The surface this nanobody covers on arsenate reductase from Robiginitomaculaceae is made of a strand near the end of the chain, the helix that follows it, and an earlier helix and loops alongside. All structures and binding effects here are computational estimates that still await testing in the laboratory.

Target sequence: MKVFALKTCDTCRKAIKELRDAGLDFDVTDVRADGLNADDITMIVEAIGFEKALNRRSTTWRGLDDADKADLTAVKAATLIETHPTLLKRPAITDGQTTTVGWDKATKAVWL

Starting nanobody: EVQLVESGGGLVQAGGSLRLSCVASGIGANLNFAAWYRQPPGNERDWVATILGTKIVYADSVKGRFTVSRDNAKNTLYLQMNSLEPEDTATYYCWDGFFDIWGQGTLVTVSS

Here is the predicted structure of the unmutated complex.
Amino acid sequence: MKVFALKTCDTCRKAIKELRDAGLDFDVTDVRADGLNADDITMIVEAIGFEKALNRRSTTWRGLDDADKADLTAVKAATLIETHPTLLKRPAITDGQTTTVGWDKATKAVWL
Amino acid sequence: EVQLVESGGGLVQAGGSLRLSCVASGIGANLNFAAWYRQPPGNERDWVATILGTKIVYADSVKGRFTVSRDNAKNTLYLQMNSLEPEDTATYYCWDGFFDIWGQGTLVTVSS
Repeated sequence: MKVFALKTCDTCRKAIKELRDAGLDFDVTDVRADGLNADDITMIVEAIGFEKALNRRSTTWRGLDDADKADLTAVKAATLIETHPTLLKRPAITDGQTTTVGWDKATKAVWL
Repeated sequence: EVQLVESGGGLVQAGGSLRLSCVASGIGANLNFAAWYRQPPGNERDWVATILGTKIVYADSVKGRFTVSRDNAKNTLYLQMNSLEPEDTATYYCWDGFFDIWGQGTLVTVSS
């Protein structure tokens, strides 16, 4: 089980605490401090699709050139996320079979 | 742009049944990770049920009475509500977990 998070994200810290309090074992990757490798990005994009993986509401997304945003494919989106890890929605949580993003009550019900 | 539209709400007597629908539209909208929430009058929005892929989880208050299903061909999520009680009176909302978007809601009123 893997959690992709950011140290400065309150939602991420809450998710990690609640998952650990429930006795779950998982690895945490800080998407900025540890970085995202291409294999992990590909795994998430293949599991949920690039449209769902990209945080298009982020300041990072709004700052991209129009050419970077145009004609998105899974490969292009993975490259954008590798270059700009904060484009990945977080926390992203996966056990290899099930993948979620965020930490709403509906999401907690999947894991807890 | 992804949009969700709920329908099927109305007035029903206690013990009755209703089926709610949520239609998703837009690129990437498939309701693979989705939920029903409800907001009773004067109260906060509360979680009802989650669907992720084929996995479905219910709040304790609705287990055995409510059933979630999804028609992938129609991009539609359903909530079948049986054995309705006055406490089930609320505006019911559909939520897409990957896009973090809500429908407008549909009002269900259960009279005694």

Numbering runs sequentially along each chain, not by an antibody scheme. Every replacement is in the binder, and each variant is compared with its parent, the best design up to that point.

Does F33→W make the binder stick better to the target? No, predicted binding is far worse. In CDR1, F33 rests against the target's T100 and T107, whereas the variant finds no reliable binding position. The larger double ring probably does not fit between strand and helix.

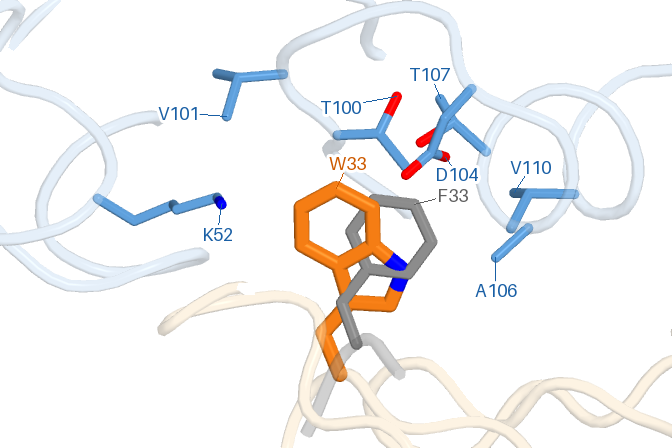
F33→W near target T100 and T107, with the old side chain gray, the new one orange and target residues blue. These views use one predicted model apiece and draw its polar contacts as dashes; some don't hold up in repeat predictions, and the text doesn't count them.

Where does K55→I stand relative to the parent? About level in predicted binding. This CDR2 lysine hydrogen-bonds to the backbone of target V110, while isoleucine only grazes target T98. The bond appears dispensable.

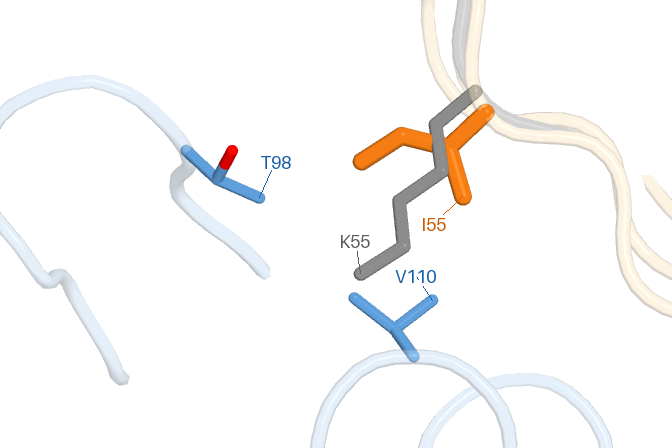
K55→I beside target T98 and V110.

What does F98→N mean for binding? A large predicted reduction. F98, in CDR3, lies against the target's I48, K52, T99, T100 and V101, and its backbone hydrogen-bonds to target K89. With asparagine, no convincing complex emerges. A small polar side chain presumably cannot fill the space the ring occupies.

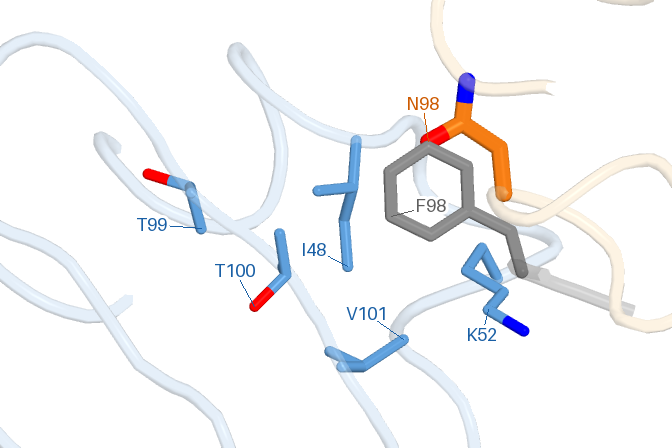
F98→N among target I48, K52, T99, T100 and V101.

Should T50→I + F98→S leave binding intact or change it? It is expected to change it, much for the worse. The binder can no longer be placed with confidence. In the parent, CDR2's T50 touches target A106 and hydrogen-bonds to its backbone. Isoleucine lacks a hydroxyl for such a bond, and serine gives up the ring at 98, so either could be responsible.

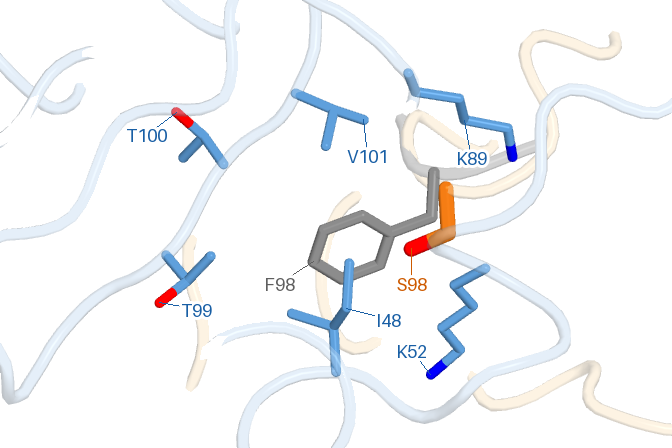
F98→S near target I48, K52 and K89, with the variant laid onto the parent's pose.

Is L52→F likely to make the binder stickier? No, it is predicted to be far less sticky. The CDR2 leucine nestles against target T98 and V110, but phenylalanine yields no dependable arrangement. A rigid ring may be too bulky for this spot.

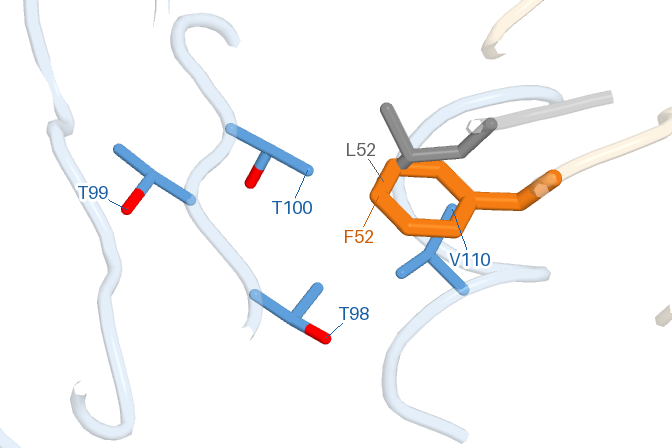
L52→F near target T98 and V110.

With I56→T + V57→W swapped in, does the binder hold on any differently? Yes, it is modelled to hold on better, and this variant becomes the parent. Both sites are in CDR2, and position 56 has no lasting target contact before or after. V57 touches only target A109, whereas W57 covers A109 and V110 and hydrogen-bonds to the A109 backbone. Binder K55 loses its bond to V110. Broader coverage of the helix is a plausible explanation, though the two replacements are not tested separately.

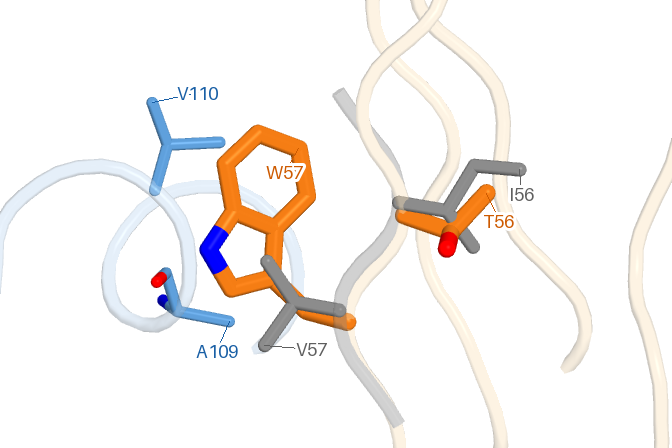
V57→W and I56→T beside target A109 and V110.

Does F98→W improve the binder's grip? No, computed binding is much weaker. Tryptophan keeps the same target neighbours and the backbone bond to K89, and binder D100 forms a salt bridge with target R57. These contacts do not explain the drop, although the larger ring may sit under strain.

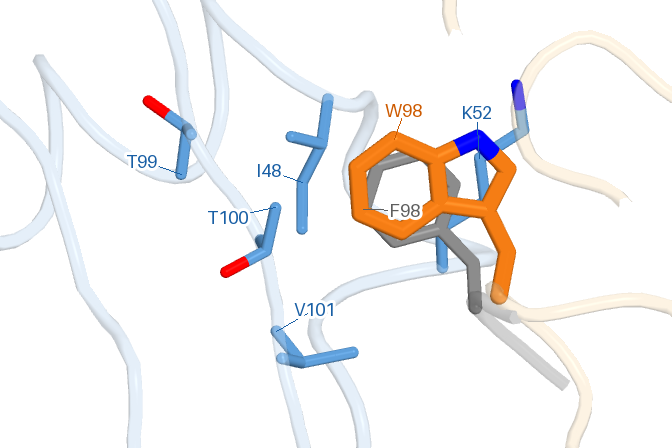
F98→W among target I48, K52, T99, T100 and V101.

How does I27→V compare with the parent? The two are roughly even in predicted binding. I27, in CDR1, just brushes target E51, and the shorter valine makes no persistent contact. Elsewhere, binder Y37 hydrogen-bonds to the backbone of target K105 and binder D100 pairs with target R57, without evident benefit.

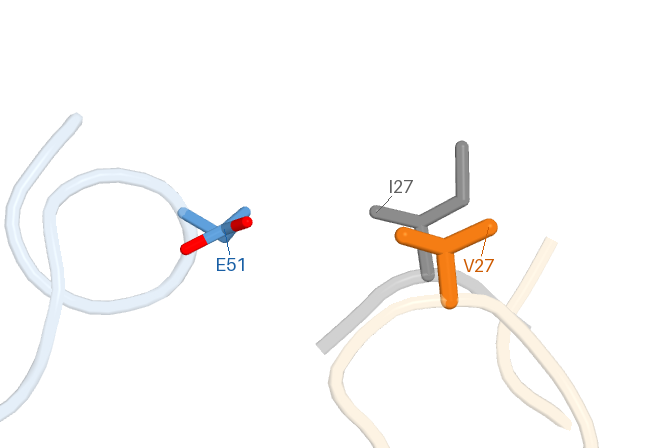
I27→V near target E51.

What is the consequence of I27→L? Predicted binding is essentially unaltered. Leucine lies more fully against target E51, while binder F98 loses touch with target T99. Position 27 seems peripheral enough to accept any of these branched side chains.

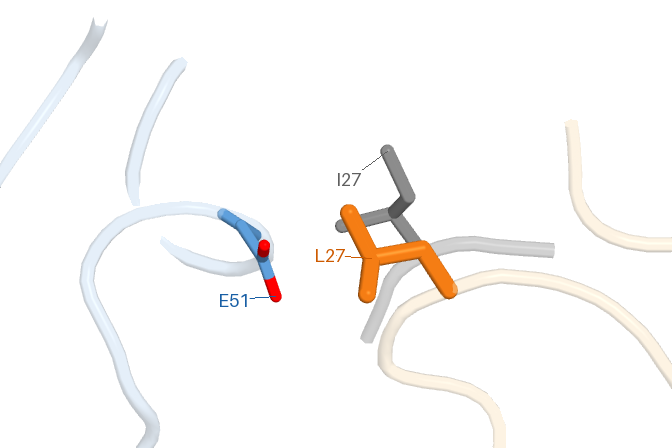
I27→L near target E51.

Would F33→S + G97→M preserve binding or shift it? The expected shift is for the worse. Serine gives up the ring's contacts with target T100 and T107 and only skims target K52. In CDR3, G97 grazes target V101, while methionine reaches T100. Binder D96 gains a salt bridge to target K52, but binder T50 and L52 stop packing against target A106 and T98, respectively. Lost packing may outweigh the gains, though neither replacement can be singled out.

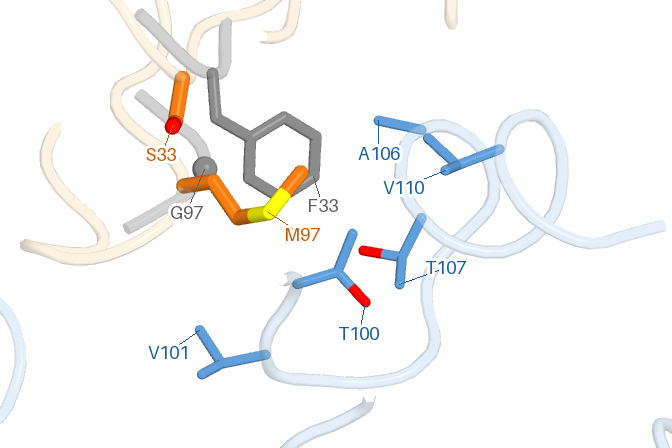
F33→S and G97→M near target T100, V101 and T107.

Is the binder likely to be stickier with F99→L? Yes, stickier by prediction, and the replacement is carried forward. In CDR3, F99 leans on target E51 and K52, whereas leucine keeps only K52. Binder D96 gains a salt bridge to that lysine, and binder F98 loses contact with target V101. The smaller side chain may let the loop settle so that the opposite charges meet.

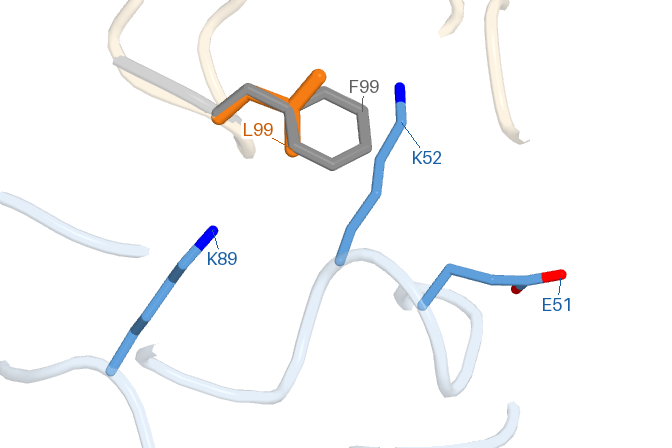
F99→L near target E51, K52 and K89.

If G97→N goes in, does the binder's hold change? Yes, it loses much of its predicted hold. Glycine scarcely meets target V101, yet asparagine leaves the binder without a credible placement. That faint contact explains little, but CDR3 may rely on glycine's backbone freedom.

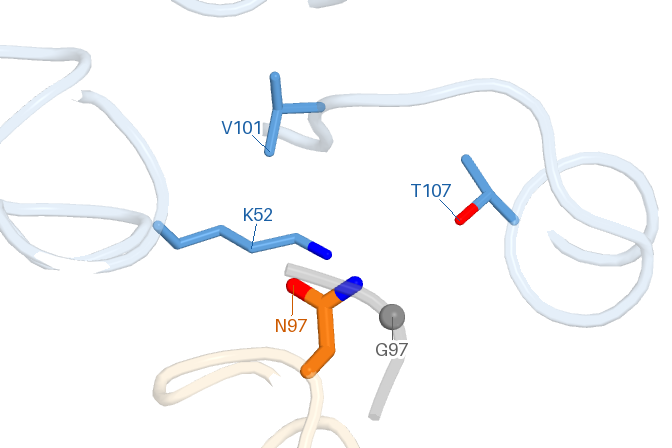
G97→N near target K52, V101 and T107.

Does F98→L help the binder stick? No, modelled binding is far poorer. The parent's F98 packs against target I48, K52 and T100 and bonds through its backbone to K89, while the leucine variant has no well-defined bound position. Being hydrophobic is apparently not enough here, and the flat ring's shape probably matters.

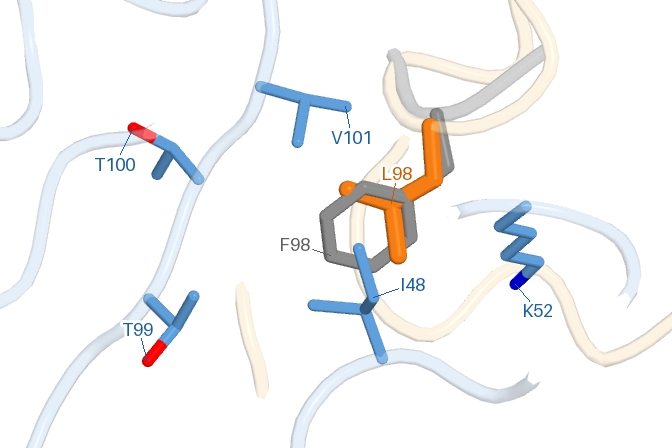
F98→L among target I48, K52, T99, T100 and V101.

Where does W57→K fall relative to the parent? Far behind in predicted binding. Lysine still touches target A109, but loses the bond to its backbone and the contact with V110. A flexible, charged side chain seems a poor cover for these nonpolar residues.

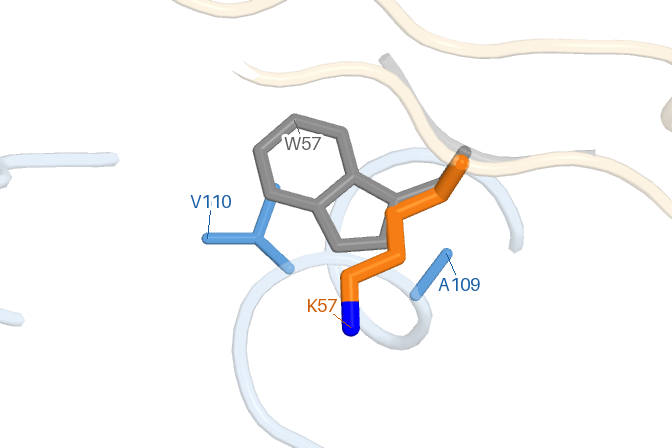
W57→K beside target A109 and V110.

What effect does G28→N have on binding? Little or none is predicted. The CDR1 glycine lightly touches target K52, and asparagine hydrogen-bonds to target E51. Such a bond may do little more than replace bonds to water.

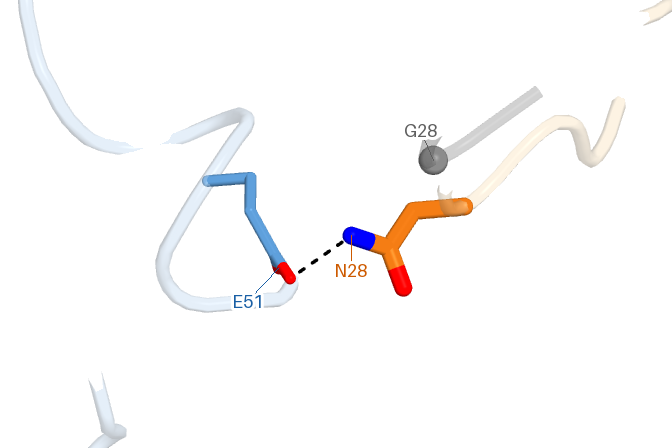
G28→N near target E51.

Should L52→F, made in the current parent, leave binding intact? No, a large loss is again expected. Leucine's contacts with target T98 and V110 give way to an uncertain placement of the binder. The repeat supports the idea that room here is limited.

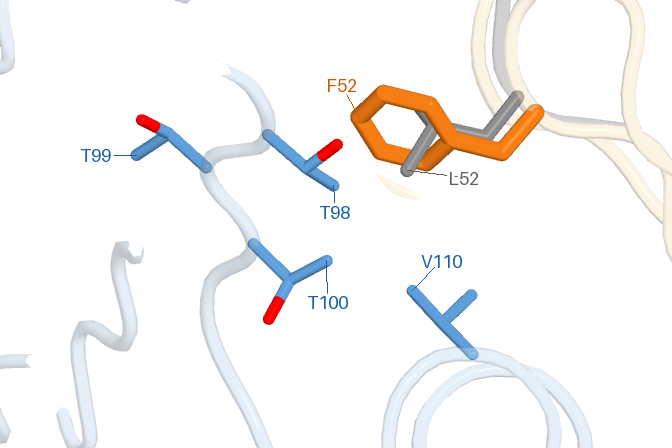
L52→F near target T98, T99, T100 and V110.

Is T50→I + D96→R likely to add stickiness? No, the prediction is far less sticky, with no trustworthy complex. Isoleucine removes the hydroxyl beside the backbone of target A106. Arginine puts a positive charge where D96 pairs with the positive target K52. Both are plausible liabilities, and their shares cannot be separated.

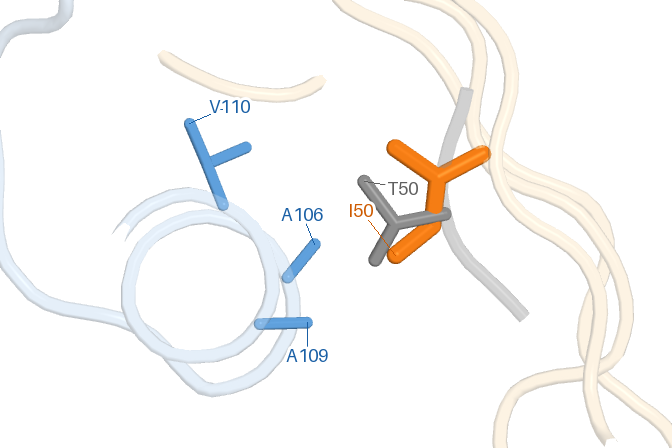
T50→I beside target A106, A109 and V110.

Does swapping in W95→V + L99→M alter the binder's hold? Yes, its computed hold is much weaker. W95, in CDR3, lies against target D104 and A106, and valine keeps no regular contact. Methionine touches target K52 as leucine does. The missing ring is the likelier cause, although neither replacement is tried alone.

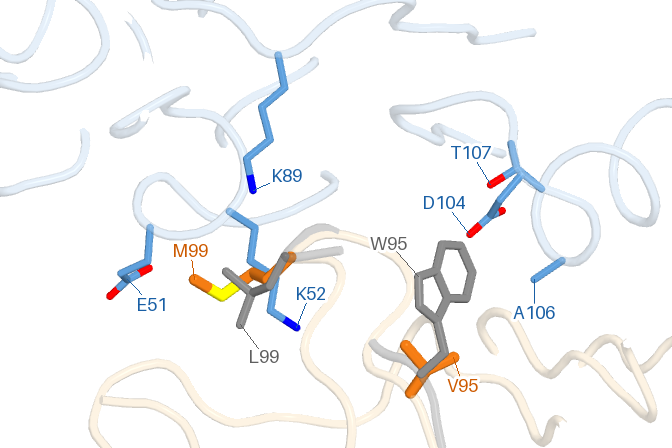
W95→V and L99→M near target K52, D104 and A106.

Does F98→Y make the binder stick better? Yes, predicted binding improves, and the replacement is kept. Tyrosine retains the packing on target I48 and K52 and the backbone bond to K89. It loses contact with target T100 but adds a hydrogen bond to the backbone of target T99. It probably preserves the fit of a six-membered ring while its hydroxyl finds a polar partner.

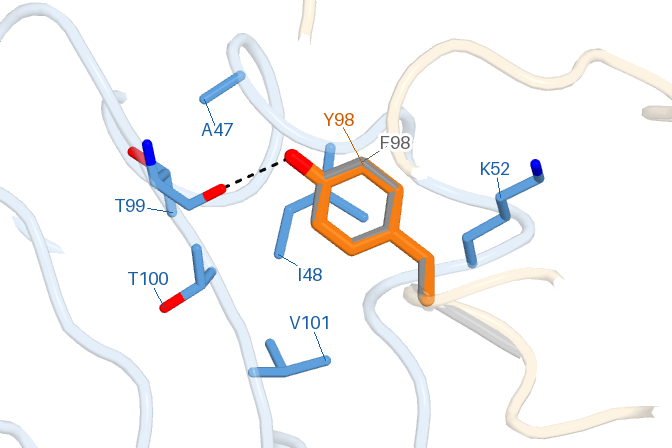
F98→Y among target A47, I48, K52, T99, T100 and V101.

The best design overall carries I56→T + V57→W + F98→Y + F99→L. It has a confidently modelled interface and is predicted to bind far better than the starting nanobody.

Final sequence: EVQLVESGGGLVQAGGSLRLSCVASGIGANLNFAAWYRQPPGNERDWVATILGTKTWYADSVKGRFTVSRDNAKNTLYLQMNSLEPEDTATYYCWDGYLDIWGQGTLVTVSS

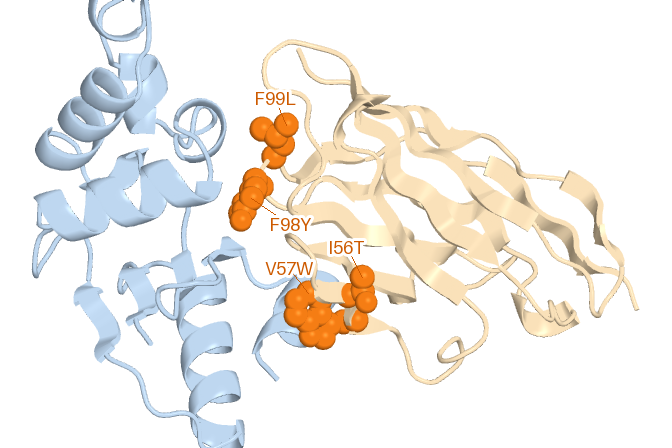
The final complex, with the target pale blue, the binder pale orange and side chains that differ from the start as orange spheres.

What, then, does this target want from a binder? Beside its I48 and K52, the predictions favor a single aromatic ring at binder position 98, preferably a tyrosine that can bond to the target's T99 backbone. Asparagine, leucine and tryptophan all fare far worse there. Target K52 is further held by binder L99, a salt bridge from D96 and hydrogen bonds from N30.

Along the target's last helix and neighbouring strand, the predictions favor close packing and bonds to the backbone. Binder W57 covers A109 and V110, L52 meets T98 and V110, F33 meets T100 and T107, and W95 meets D104 and A106. Binder T50 and framework Y37 bond to the backbone of A106, while framework W47 lies along the helix and D46 pairs with target K105. Those framework residues are never varied, and T50, W95 and D96 change only in combinations, so their individual importance is less certain.

The replacements to avoid include tryptophan at binder position 33, phenylalanine at 52, lysine at 57 and asparagine at 97. Those tried at 27, 28 and 55 are tolerated but bring no clear predicted gain.